# A small binder on a BadM/Rrf2 family regulator

A site that mixes nonpolar helix surface, exposed backbone and charged side chains poses a difficult chemical problem: a partner has to bury the oily parts without stranding polar groups away from water. The target here was such a surface, on a BadM/Rrf2 family transcriptional regulator from Actinomycetes, and its partner was an 89-residue minibinder. All structures and binding outcomes were computed, and none was measured.

Target sequence: MARSTNTQFAVAVHVLTYLAASAAAGRVAPVGSEELAGSTAVNPVHVRKVLGPLRAGGLVRSRPGARGGWELAADPAAVTLAQVWKLLQGDDPVLGIHGPNPACAVGGSIQGVLTDLDRRVADAIVARLDAISLKDVLTDAGFDADDYAALTSMAGMP

Starting binder: GAEVVVEQEPDRIVITIVEEGEEGRFVLLPDEETNELTIEVGTPDRVEIRVTIELTFPVRRLRTRVLPRMVERLKALHRRRIERRLARR

In the starting model, the binder's fifth strand lay against the target helix bearing R120, A124 and I125. The binder's helix followed the target loop around L95 and I97, and its second and third strands approached the target's amino terminus. Each mutant was made from the running best and compared with it.

## The polar rim and the nonpolar core

The first mutant was E19R/E20N. Binder E19, on the second strand, grazed target R3 and S4, while E20, in the following loop, grazed K49. The binder bearing this pair was predicted to hold the target about as well as the starting design, which remained the running best. R19 found no steady partner, N20 still brushed K49, and binder V41 left target N6. These acids were probably too loosely engaged for their charges to matter much.

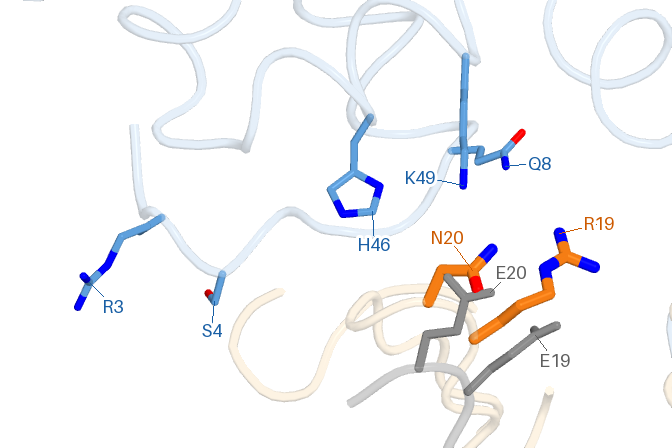
E19R/E20N is shown near target R3, S4 and K49, with old side chains gray, new ones orange and target residues blue. Only one of the repeated predictions is pictured each time, with dashes for its possible hydrogen bonds; a bond that most other predictions lack is treated as absent in the text.

I49V/R73A shortened two side chains. Binder I49, on the fifth strand, packed against target F9, W85, I125 and L129, while R73, on the helix, lay against I97 and hydrogen-bonded to its backbone and to Q111. Predicted binding fell steeply, and the pair was dropped. The mutant could not be placed on the target with confidence. Lost nonpolar packing and lost hydrogen bonds were both plausible causes, and their shares could not be separated.

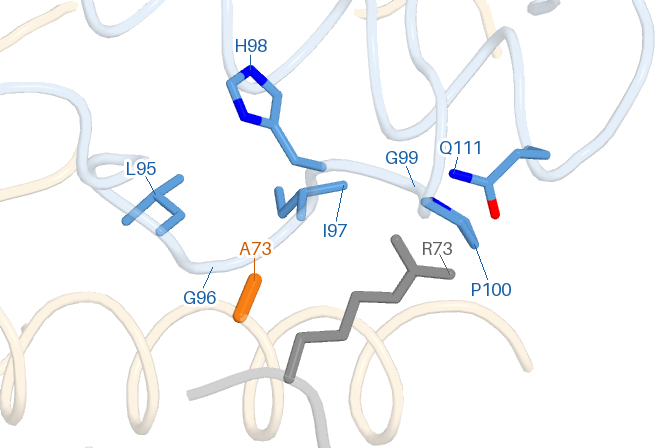
R73A is shown near target I97, H98 and Q111, with the mutant laid onto the earlier design's pose.

In E19D/E48Y, binder E19 again started from light contact with target R3 and S4, and E48, on the fifth strand, rested on A10. The prediction was enhanced binding, and this mutant became the running best. D19 only skimmed R3, whereas Y48 kept A10 and reached D147. Binder I49 lost target F9, and V51 lost R128. An aromatic ring may have covered this patch better than a carboxylate, although neither substitution was tested alone.

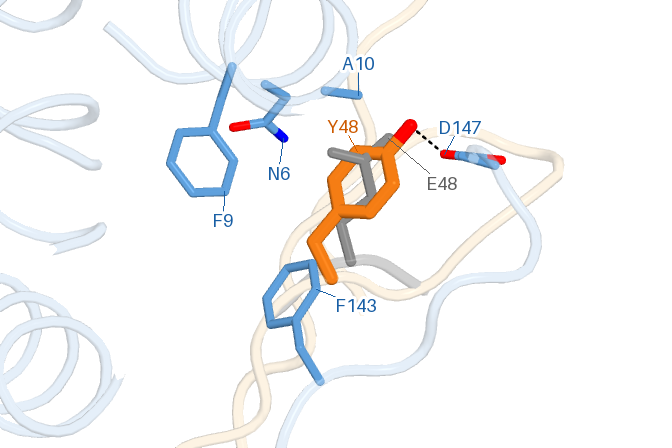
E48Y is shown among target N6, F9, A10 and D147.

V51D/L77I altered binder V51, a strand residue against target A124 and I125, and L77, a helix residue against P93. This binder was predicted to hold far less well than the running best and was set aside. No reliable pose emerged. Burying aspartate against nonpolar residues would be costly, but the β-branched isoleucine might also have disturbed the helix.

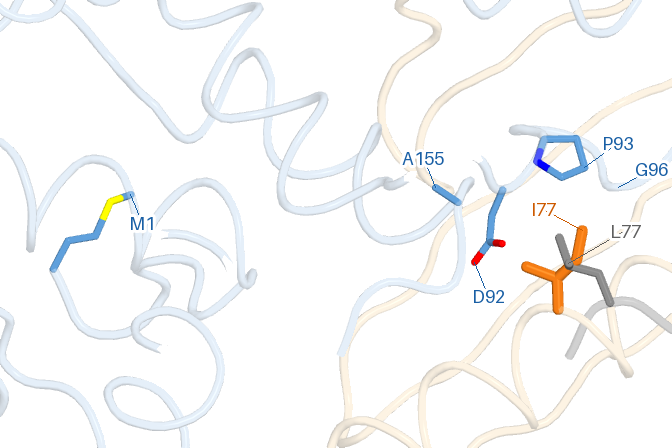
L77I is shown near target D92, P93 and G96.

## The binder helix and the target loop

R69I/L74T changed two helix positions, where binder R69 packed against target L114 and L74 against G96. Predicted binding stayed about level, and the running best was kept. I69 touched I110 as well as L114, and T74 hydrogen-bonded to the backbone of L95. Binder R46 gained target A150, while R73 lost its packing on I97. The gains and losses may have cancelled.

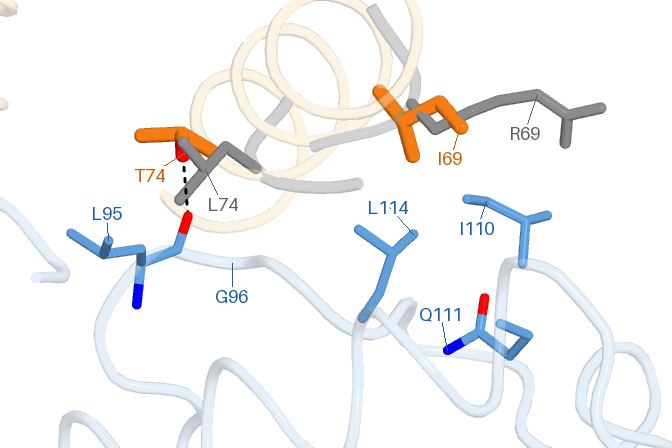
R69I/L74T is shown beside target L95, G96, I110 and L114.

R85Q replaced an arginine near the end of the binder helix that had no steady target contact. The computed effect on binding was negligible, and the substitution was not retained. Q85 touched target A2, and binder D19 gained a hydrogen bond to the backbone of R3. Contacts with a presumably mobile chain end seemed to be worth little.

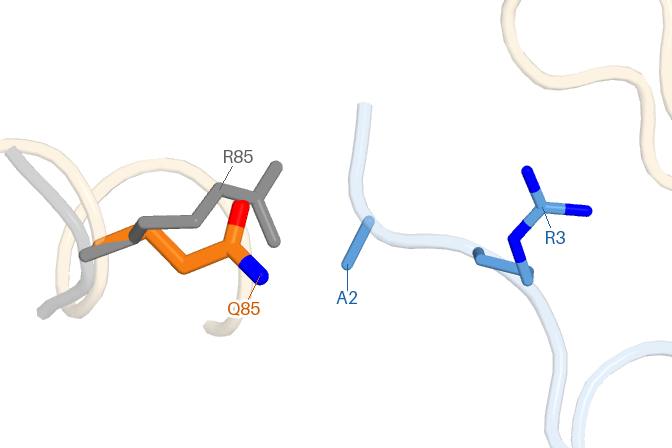
R85Q is shown near target A2 and R3.

L74S returned to the binder leucine that lay against target G96. The binder bearing it was predicted to hold better and became the running best. S74 had no steady target contact, but the pose shifted. Binder I15 now packed against target L95, I17 packed against S4, and G24 formed a backbone hydrogen bond to S4. Binder I49 gave up target W85 and I125, and R69 gave up L114.

The smaller side chain may have let the binder settle with its strands closer to the target. Threonine had brought no net gain here, but it was bulkier than serine and had been accompanied by R69I.

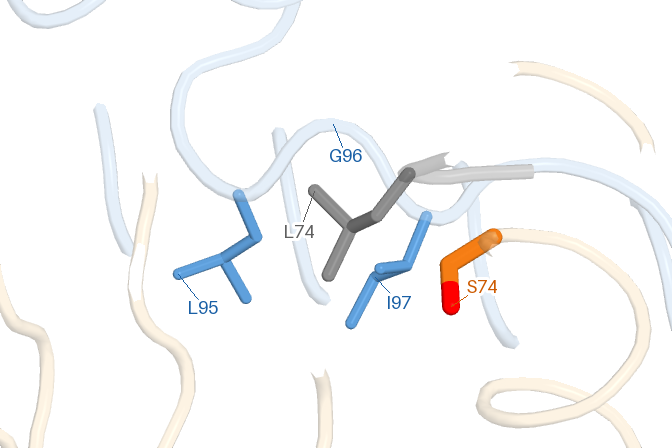
L74S is shown beside target L95, G96 and I97.

## The fifth strand and its neighboring loops

L55A trimmed a binder loop residue that only brushed target L117 and R120. Predicted binding hardly moved, so the running best stood. A55 had no steady contact. Among other adjustments, binder I49 regained target I125 and R46 lost A150. The leucine had apparently contributed little.

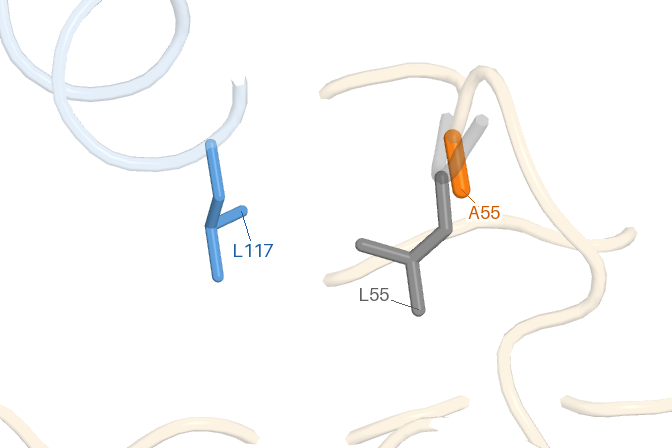
L55A is shown near target L117.

R50E reversed the charge of a binder strand residue in slight contact with target R128 and D147. It was predicted to do little to binding and was not carried forward. E50 still skimmed R128, and binder R46 left target A150. The position was probably too exposed to water to prefer either charge.

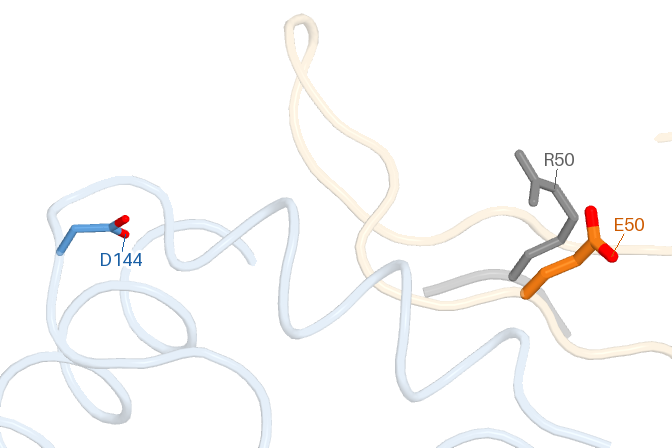
R50E is shown with target D144.

G42L/R81W introduced two large nonpolar side chains. Binder G42, in a loop, made a backbone hydrogen bond to target N6, and R81, on the helix, lay against M1. This binder was predicted to hold far more weakly than the running best and was discarded. L42 kept the hydrogen bond, but W81 found no steady partner. Binder I53 and T56 both left target R120, and R46 left A150, although V41 and V66 gained packing. Replacing glycine may have strained the loop, or tryptophan may have fitted poorly.

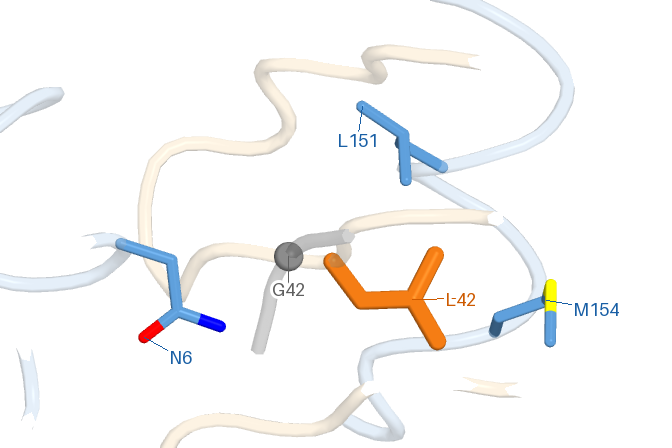
G42L is shown near target N6, L151 and M154.

## Around the target's amino terminus

D19E lengthened a binder aspartate that, in the running best, formed a salt bridge with target K49. Predicted binding was essentially unchanged, and aspartate was kept. E19 hydrogen-bonded to the backbone of S4 instead, while binder T56 lost target R120. The salt bridge thus appeared replaceable.

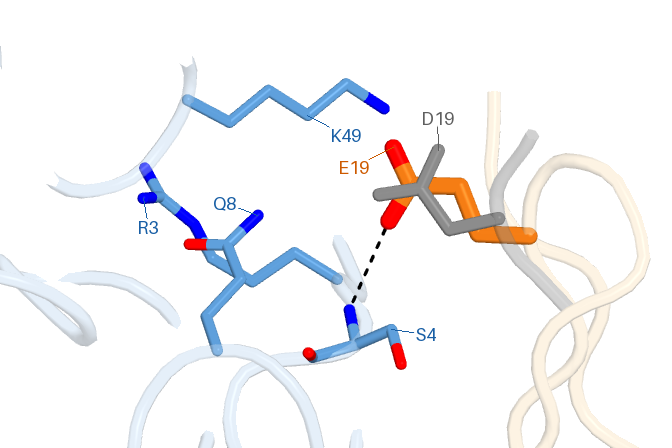
D19E is shown near target R3, S4 and K49.

Y48T/I53L changed two residues of the fifth strand. Binder Y48 by then spanned target N6, A10, A150 and M154, and I53 packed against R120. The prediction was sharply reduced binding, and the pair was rejected. T48 touched only F9, while L53 kept R120 and added V121. Binder I17 lost target R3 and S4, and E22 traded packing on T7 for a salt bridge with K49. Loss of the ring's broad coverage was a likely cause, although leucine's lower preference for strands could have contributed.

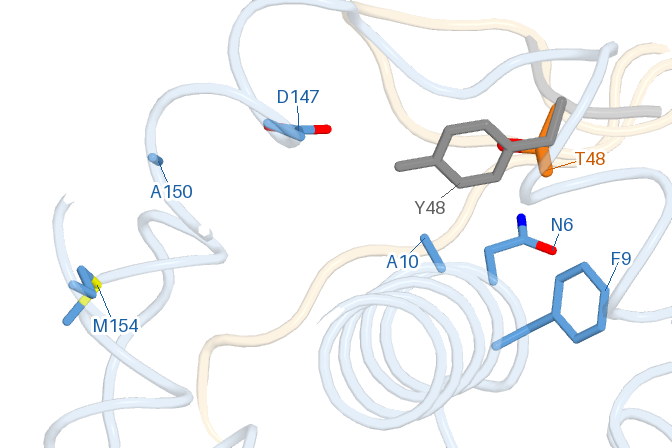
Y48T is shown among target N6, F9, A10, A150 and M154.

D19T/E22T removed two binder acids. D19 paired with target K49, and E22, on the third strand, packed against T7 and H46 and hydrogen-bonded to H46. This binder was predicted to hold less well than the running best and was not kept. T19 merely brushed R3 and S4, and T22 retained the packing without the hydrogen bond. Since position 19 had tolerated other changes, the lost bond to H46 was a reasonable suspect, but no mutant isolated it.

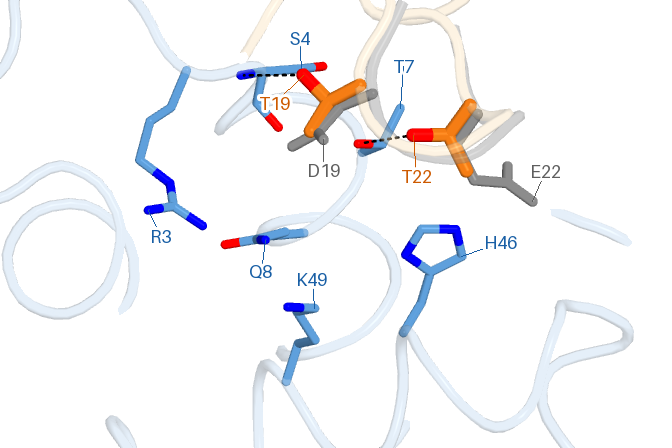
D19T/E22T is shown near target R3, S4, T7, H46 and K49.

## The target's long helix and the loop before it

In I49M/R73H, binder I49 started against target R128 and L129, while R73 lay against H98 and hydrogen-bonded to its backbone. Predicted binding rose, and this mutant became the running best. M49 packed against I125 and L129. H73 bonded to the backbone of I97 and touched both I97 and H98, and binder D19 gained a hydrogen bond to the backbone of target S4.

Flexible methionine may have fitted the nonpolar patch better, while histidine offered a compact ring that could still donate a hydrogen bond. This agreed with the predicted loss on shortening both positions in I49V/R73A, although credit again could not be divided.

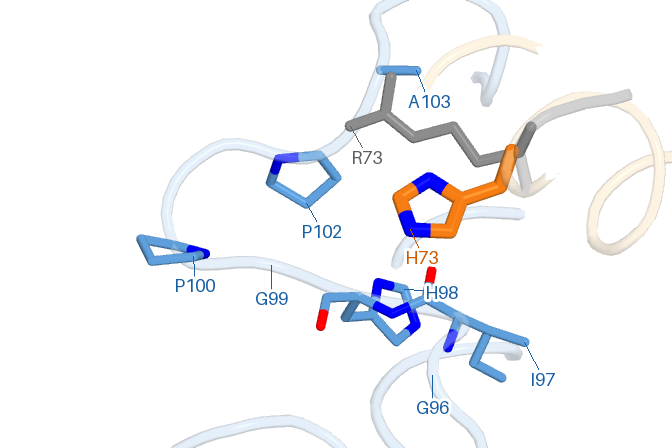
R73H is shown beside target I97, H98 and G99.

E54D/S74L altered binder E54, whose backbone hydrogen-bonded to target R120, and S74, which had no steady contact. The prediction was much weaker binding, and the running best was retained. D54 preserved the backbone bond, and L74 packed against L95 and G96, but the pose shifted. Binder M49 gained target W85 and R81 formed a salt bridge with D92, while binder A2, V4 and I15 lost target A2, G96 and L95, respectively. Restored bulk at position 74 probably undid the earlier reseating, though aspartate's poor strand propensity might have added to the loss.

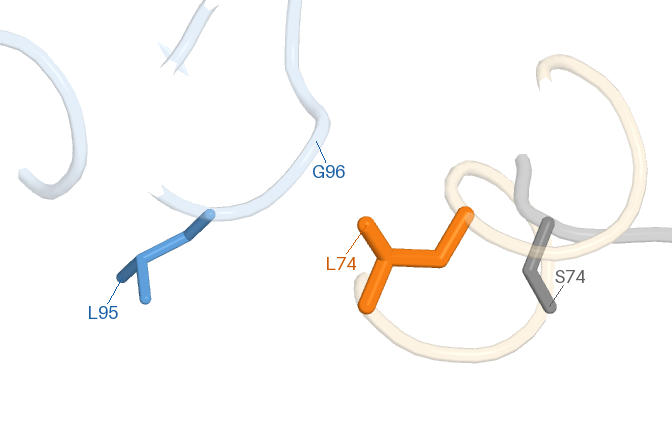
S74L is shown beside target L95 and G96.

## The interface as a whole

The best design carried E19D/E48Y/I49M/R73H/L74S. It was predicted to bind far better than the starting design, and its interface was modelled with confidence.

Final binder: GAEVVVEQEPDRIVITIVDEGEEGRFVLLPDEETNELTIEVGTPDRVYMRVTIELTFPVRRLRTRVLPRMVEHSKALHRRRIERRLARR

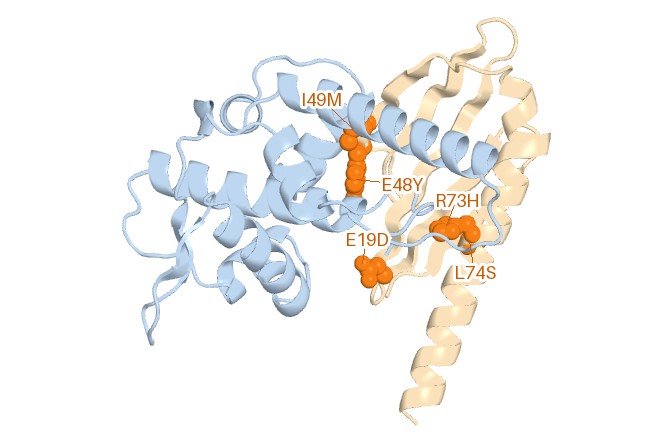
The final complex is shown with the target pale blue, the binder pale orange and the side chains that differ from the start as orange spheres.

The predictions favored nonpolar side chains along the target's long helix, with binder M49 against I125 and L129, V51 against A124 and I125, and I53 against R120. They also favored an aromatic residue at binder position 48, which finally lay against target N6 and L151.

At the target loop, the preferred design combined a ring-bearing hydrogen-bond donor at binder position 73 with a small serine at 74, while binder I15 and F26 covered target L95. Near the target's amino terminus, it kept binder E22 bonded to H46 and used the backbone of binder residues 23 to 25 and G42 to engage S4, N6 and T7.

Binder positions 50, 55 and 85 tolerated the changes tried, and 19 accepted either acid. The predictions argued against restoring leucine at 74 and, on the evidence of paired substitutions only, against charge at 51, bulk at 42 or 81, and short side chains at 22, 48, 49 or 73.